# Fitting a helical minibinder to a DUF1990 domain-containing protein

How does a small protein hold on to a site where greasy side chains lie beside positive charges? That was the problem posed by this DUF1990 domain-containing protein, where a helix, strand residues and a short loop form the site. Any partner must pay for the water it displaces there, while matching an uneven shape.

The target sequence: MSLTKIRQTHWAPTTSQFRVWKRRHYLGSGDAFWNEAAELLLRWEIKTRSGFSVTPADPVQIGTRPRLNARLGPIIIDEPIEVVDTVRSATRVGYAYATRSGHPVRGEEAFILVRSSQHVFLEIRSLTAPSDRIGWRILYPLLLVAQKITRWRYGRALAAIHS

The starting binder, 71 residues in three helices: NDESEREAARRILEIIIGVLEQMLESGMGNEEKVRRVIETVRDVQENSDDKEELRRAIRSGIEQVIEILQQ

Structure prediction before any mutation:
């Protein structure tokens, strides 16, 4: 079902249907940092610190269909999604969501907090393809630019965990 | 239906402006060039009722966003 395979350490999908993107960001270290980062992740804070709002704001839960509203300057874009997978263990906390009809693009994206010894990393896995809807499909190159900017923000979203 | 098409074009121009403003906020690209593109696109978006002018602004705006990011 889920294409981002958030439980698997190695992810190298062989697909021609999607643009594949993966990045790993060092966030910090220690037990206190891990616990706080995991809580923030599951409360959508990567998204909400990167120009999105989530409705309803309940913590991440598999099978739910929240609305992600993306702010691009003065405009707000509705991004309907479904949470398709979650994982929570001592070394791995994450979720994946897939796009629903009406979303500007098609695909799946995953946010995975990974712990290696004392070090905490954020791994992002993304699959993107043009929308089925002609209006959004025409904008696809521009939407890829917006995605690049947003991905830059994701890597910096939790930088202020320590006071 | 021409009114509907013009409104759709203006919404696309709003999205282009939104991306450009996000670029400014993130420090991406030459600030002065980005501001000039914003002003040009906004002027057409707010003041044009010509469907072809709106479409040309969309094409030009997208091309300039891509060009700025490639530099």
């Amino acid at each position: 079902m889920s294409l981002t395979k958030i439980r698997q350490t190695h992810w190298a999908p062989t697909t021609s249907q999607f643009r594949v993107w993966k990045r790993r960001h060092y966030l910090g270290s220690g037990d206190a940092f891990w616990n706080e980062a995991a809580e923030l992740l599951l409360r959508w804070e990567i998204k909400t610190r990167s120009g999105f709002s989530v409705t309803p704001a309940d913590p991440v839960q598999i099978g739910t269909r929240p609305r992600l509203n993306a702010r691009l300057g003065p405009i707000i874009i509705d991004e309907p999604i479904e949470v398709v997978d979650t994982v929570r263990s001592a070394t791995r906390v994450g979720y994946a969501y897939a796009t629903r009809s009406g979303h500007p693009v098609r695909g799946e994206e995953a946010f995975i907090l990974v712990r290696s010894s004392q070090h905490v990393f954020l791994e992002i896995r993304s699959l993107t393809a043009p929308s089925d809807r002609i209006g959004w499909r025409i904008l696809y190159p521009l939407l890829l630019v917006a995605q690049k900017i947003t991905r830059w923000r994701y890597g910096r979203a939790l930088a202020a965990i320590h006071s | 239906n021409d009114e509907s098409e013009r409104e759709a074009a203006r919404r696309i121009l709003e999205i282009i402006i939104g991306v450009l403003e996000q670029m400014l906020e993130s420090g991406m690209g030459n600030e002065e060039k980005v501001r000039r593109v914003i002003e040009t696109v906004r002027d057409v978006q707010e003041n044009s009722d010509d469907k072809e002018e709106l479409r040309r602004a969309i094409r030009s705006g997208i091309e300039q966003v891509i060009e700025i990011l490639q530099q």

Every structure and outcome here was computed, and none was measured in the laboratory. The starting binder had no reliable modelled position on the target. Each round altered the parent sequence, meaning the best design up to that point.

## Round 1: E14D/I15E

We began in the binder's first helix, shortening Glu14 to aspartate and turning Ile15 into glutamate. Neither had contacts we could trust. With both changes, predicted binding dropped, and the parent sequence stayed. The binder still had no settled position. Trading a hydrophobic side chain for a charge may have hurt, but the changes were not tested separately.

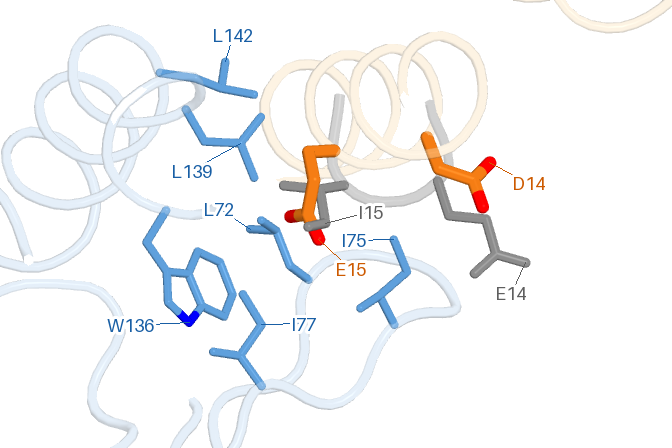
E14D/I15E near target Leu72, Ile75, Ile77, Trp136, Leu139 and Leu142, with old side chains gray, new ones orange and target residues blue. Dashes in these pictures mark polar contacts in a single prediction; a bond that most other predictions lack is treated as absent in the text.

## Round 2: Q22D

Further along that helix, Gln22, also without known partners, became aspartate. The prediction made this a downgrade to binding, and it was dropped. No dependable contacts emerged to explain why, though aspartate is generally costly to bury and a poor helix former.

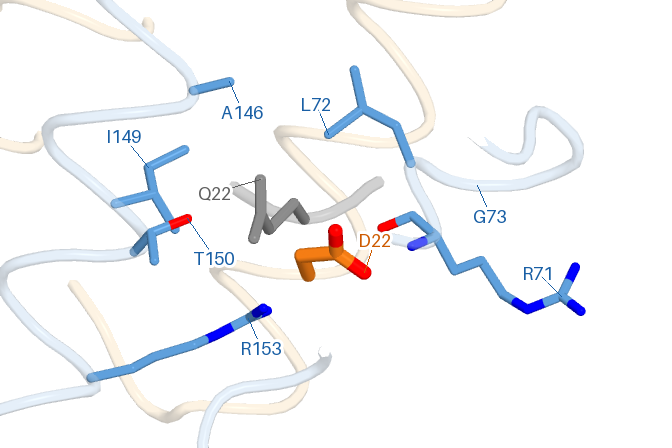
Q22D near target Leu72, Ala146, Ile149 and Arg153.

## Round 3: I16F/V65I

Next, two hydrophobic binder residues grew, Ile16 in the first helix and Val65 in the third, neither with established contacts. Relative to the parent sequence, the modelled interaction was neither stronger nor weaker, so neither change was kept. The added bulk left the binder's placement unresolved.

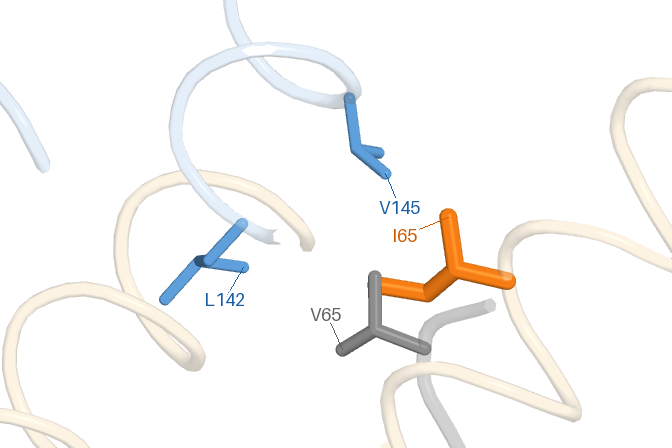
V65I beside target Leu142 and Val145.

## Round 4: E14L

Binder Glu14, still without a defined partner, became leucine. With this change introduced, predicted binding improved, and we had a new parent sequence. The binder now had a credible position, with Leu14 against target Pro74 and Ile75. Presumably those nonpolar neighbours welcomed a hydrocarbon more than a carboxylate.

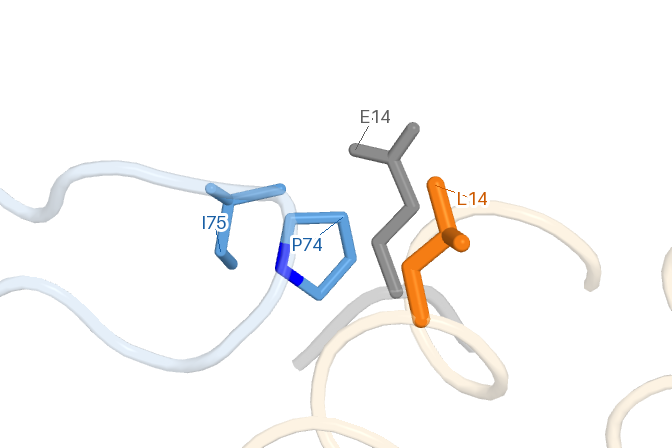
E14L beside target Pro74 and Ile75.

## Round 5: L14F

That leucine, resting on target Pro74 and Ile75, was then exchanged for phenylalanine. L14F greatly weakened predicted binding, and leucine stayed. The binder lost its defined placement altogether. Being hydrophobic was apparently not enough, and the rigid ring may have been the wrong shape.

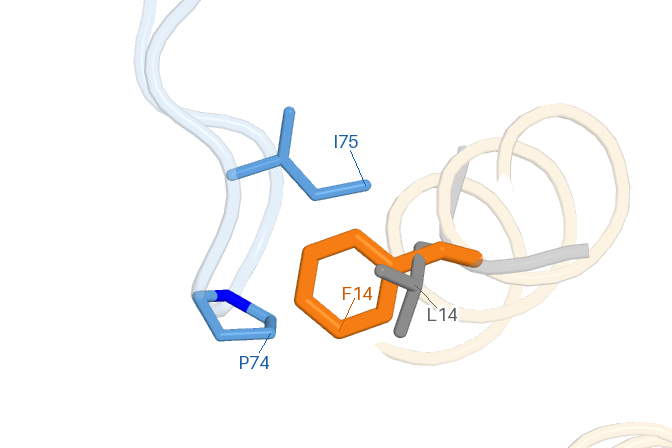
L14F beside target Pro74 and Ile75.

## Round 6: Q22L

Binder Gln22 now lay against target Leu72, Ile149 and Arg153, and it was changed to leucine. The variant was expected to bind more strongly than the parent sequence, and replaced it. Leu22 kept Leu72 and Ile149, and met Ala146 instead of Arg153. Covering this nonpolar patch probably outweighed the loss of a hydrogen bond from binder Ser26 to target Arg153.

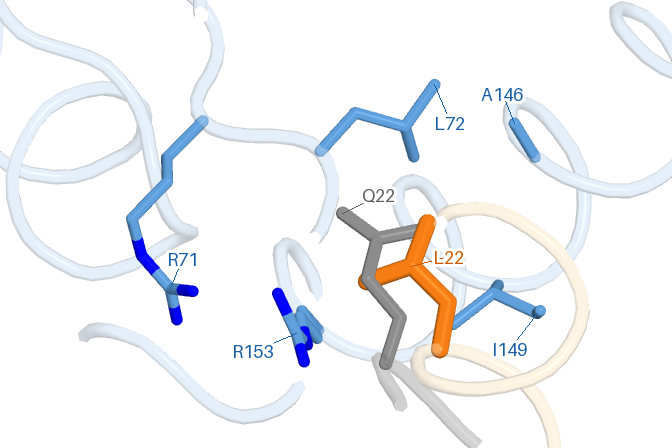
Q22L among target Leu72, Ala146, Ile149 and Arg153.

## Round 7: E21K

Next door, binder Glu21 touched Gly73 in the target's loop. When its charge was reversed with lysine, computed binding stayed level, and the change was left behind. Lys21 only grazed Gly73, suggesting that this contact and this charge mattered little.

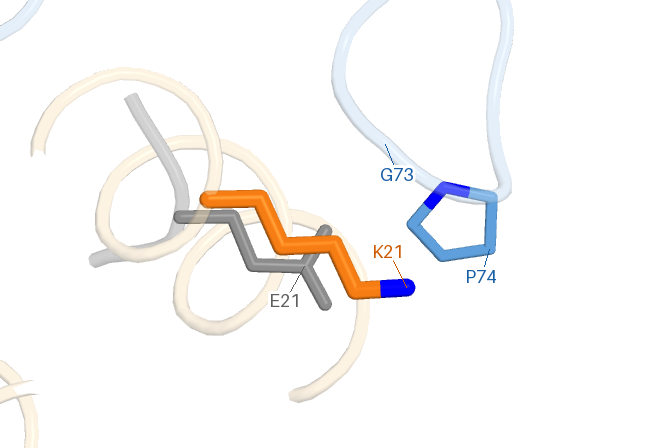
E21K near target Gly73 and Pro74.

## Round 8: I17V/V65G

Two binder side chains shrank together: Ile17, which had no lasting target contact, and Val65, which leaned on target Leu142 and Val145. The pair was a predicted upgrade, and both were carried forward.

Val17 just brushed target Pro74, and Gly65 just brushed Leu142. Elsewhere, though, binder Ile16 gained target Leu139, Val19 gained Ala146, and Ile62 gained Ile138. Removing bulk may have let the helices settle closer, although neither change can take the credit alone.

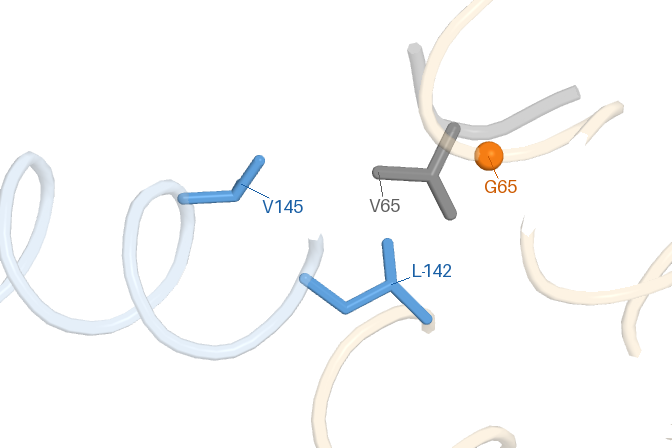
V65G beside target Leu142 and Val145.

## Round 9: G61I

In the binder's third helix, Gly61, in faint contact with target Leu142, became isoleucine. Relative to the parent sequence, the predicted interaction was far weaker, so glycine stayed. Ile61 made no persistent target contact. The contacts do not explain so large a loss; crowding within the binder is one possibility.

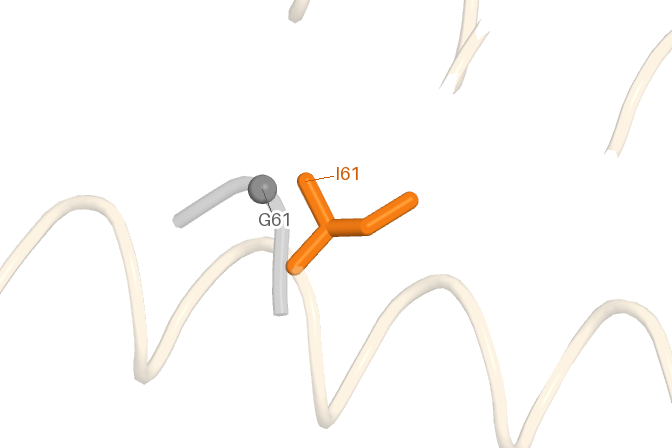
G61I, with no target residue close enough to be drawn.

## Round 10: G18S

Another binder glycine, Gly18 in the first helix, skimmed target Leu72, Gly73 and Pro74. With serine introduced there, modelled binding weakened, and the change was discarded. Ser18 pressed on Leu72 and Ile75, but binder Ile15 lost target Ile77, Val19 lost Ala146, and Glu25 lost its salt bridge to Arg153. Even this small side chain may have nudged the helix out of place.

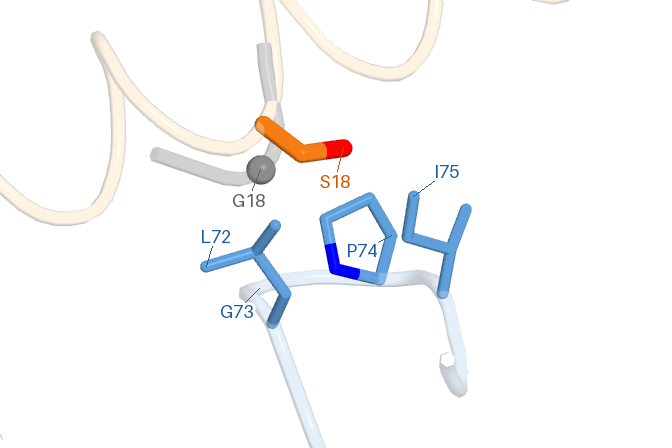
G18S beside target Leu72, Gly73, Pro74 and Ile75.

## Round 11: R42E

In the binder's second helix, Arg42, which only just reached target Pro74, became glutamate. R42E left predicted binding about as it was, and was not kept. Glu42 had no regular target partner, while binder Ile66 picked up target Leu142. Position 42 seemed peripheral.

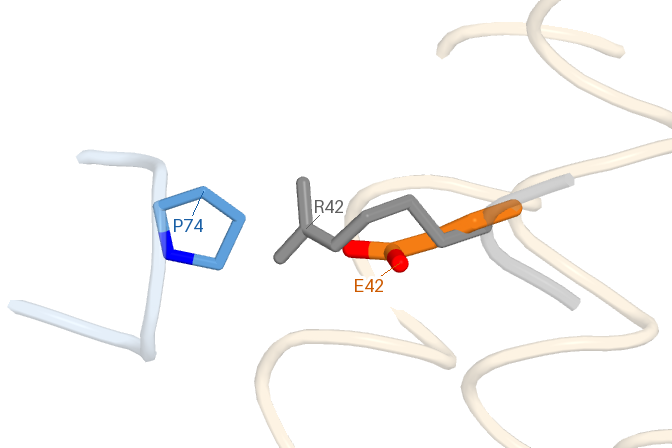
R42E near target Pro74.

## Round 12: S26N/M28F

Binder Ser26, late in the first helix, and Met28, in the following loop, both touched target Ile149. They became asparagine and phenylalanine. This variant was expected to bind more strongly, and became the parent sequence.

Both new residues kept Ile149, Phe28 also reached target Trp152, and binder Met23 joined in on Ile149. Aromatic packing against tryptophan is a plausible reason, but the asparagine's share was not isolated.

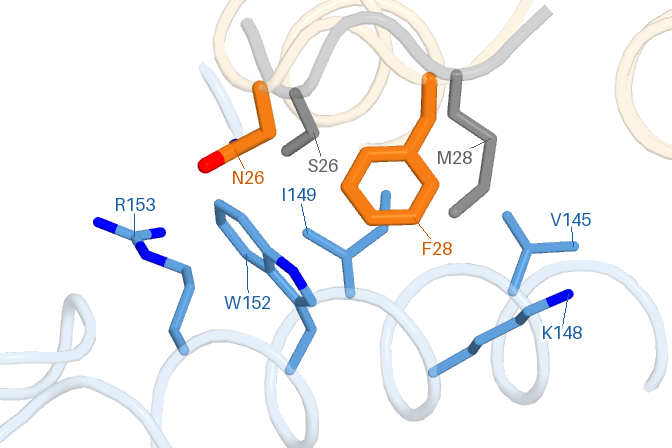
S26N/M28F near target Val145, Lys148, Ile149, Trp152 and Arg153.

## Round 13: L14V/F28Y

By now binder Leu14 made only glancing contact with target Ile75, while Phe28 lay on Ile149 and Trp152. Given valine and tyrosine in their places, predicted binding dropped, and both were rejected.

Val14 sat against Ile75. Tyr28 kept Ile149 but swapped Trp152 for Lys148, and binder Met23 lost Ile149. The hydroxyl may have redirected the ring, or valine may have suited the helix less well; this round could not separate the two.

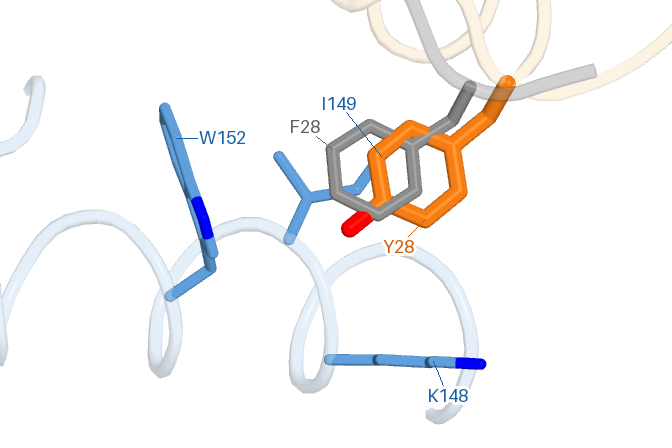
F28Y beside target Lys148, Ile149 and Trp152.

## Round 14: L22K

Binder Leu22, nestled among target Leu72, Ala146 and Ile149, became lysine. This was a computed downgrade to binding, so leucine remained. Lys22 retained only Leu72, and binder Ile15 lost target Ile75. Leucine had now outdone glutamine and lysine, and aspartate had fared worse than glutamine, suggesting a preference for nonpolar side chains here.

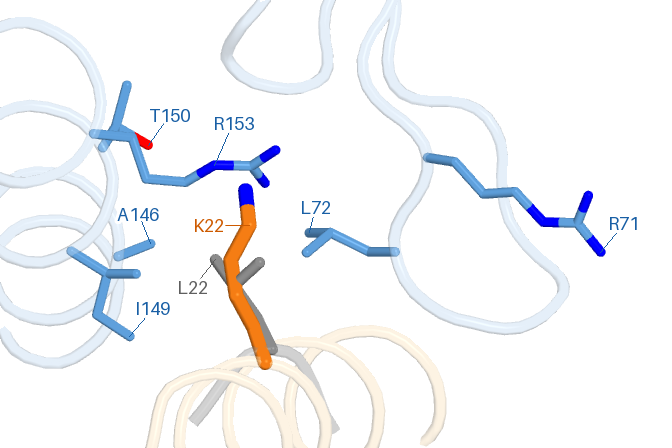
L22K among target Leu72, Ala146, Ile149 and Arg153.

## Round 15: I15W

Binder Ile15, which touched target Ile75, Trp136 and Leu139, was enlarged to tryptophan. The modelled interaction became far weaker than the parent's, and isoleucine stayed.

Trp15 spread across target Leu72, Ile75, Ile77, Leu139 and Leu143. Binder Ile12 also gained target Ile138, and Val17 gained Pro74. Yet Trp136 was no longer reached, and binder Ile16 and Ile62 both lost Leu139. The big ring probably made room for itself by displacing its neighbours.

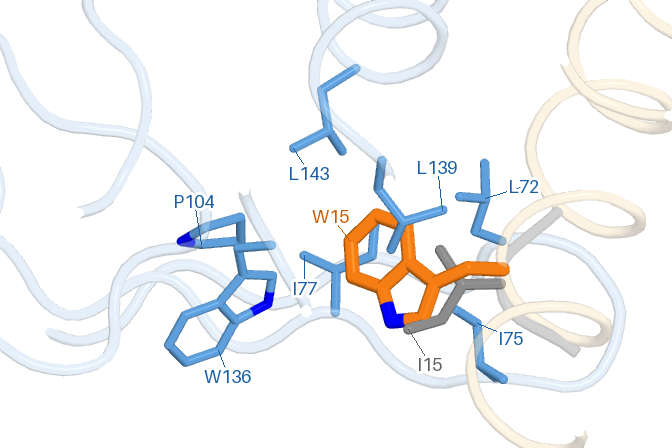
I15W among target Leu72, Ile75, Ile77, Trp136, Leu139 and Leu143.

## Round 16: L69F

Near the end of the binder's third helix, Leu69 rested on target Val145. With phenylalanine introduced, predicted binding improved, and the change was kept. Phe69 held Val145 and extended to Lys148 and Ile149. This edge of the interface apparently had room for a ring, which could cover the hydrocarbon part of the lysine too.

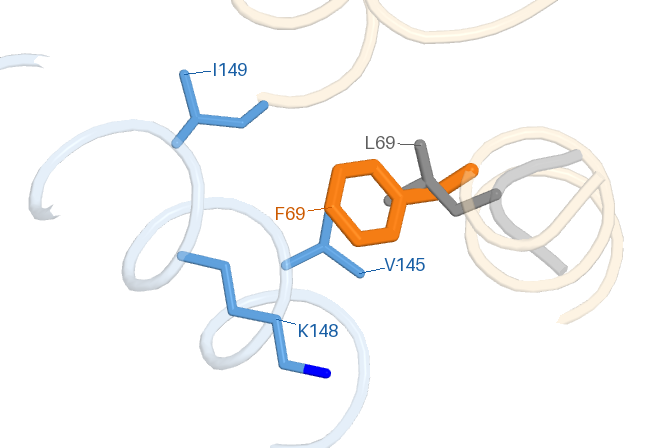
L69F beside target Val145, Lys148 and Ile149.

## What this target wants from a binder

The best design combined E14L, I17V, Q22L, S26N, M28F, V65G and L69F. It was predicted to bind far better than the start, with a confidently modelled interface.

Its sequence: NDESEREAARRILLIIVGVLELMLENGFGNEEKVRRVIETVRDVQENSDDKEELRRAIRSGIEQGIEIFQQ

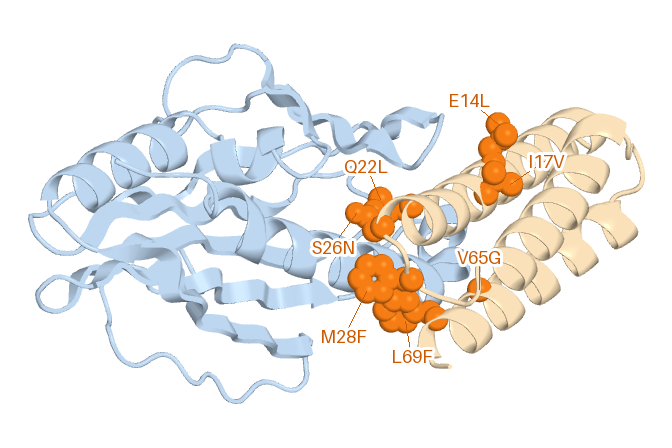
The final complex, with the target pale blue, the binder pale orange and side chains that differ from the start as orange spheres.

The predictions favored a largely hydrophobic face, built from the binder's first and third helices. Aliphatic side chains carried its core: binder Ile12, Ile15, Ile16 and Ile62 gathered around target Leu139, Val19 met Leu142 and Ala146, and Ile66 met Pro141. Most of these were never varied alone. Binder Leu22 bridged target Leu72 and Ile149, with Met23 and Asn26 also on Ile149. Phenylalanine suited binder positions 28 and 69, toward target Trp152 and Lys148.

The predictions also favored leucine at binder position 14, although its direct contact faded, and glycine at 18 and 61. Small residues at 17 and 65 helped as a pair, while charge reversal at 21 or 42 made little difference. They argued against charge at 22, large rings at 14 or 15, and additional contacts bought by unseating the rest of the interface.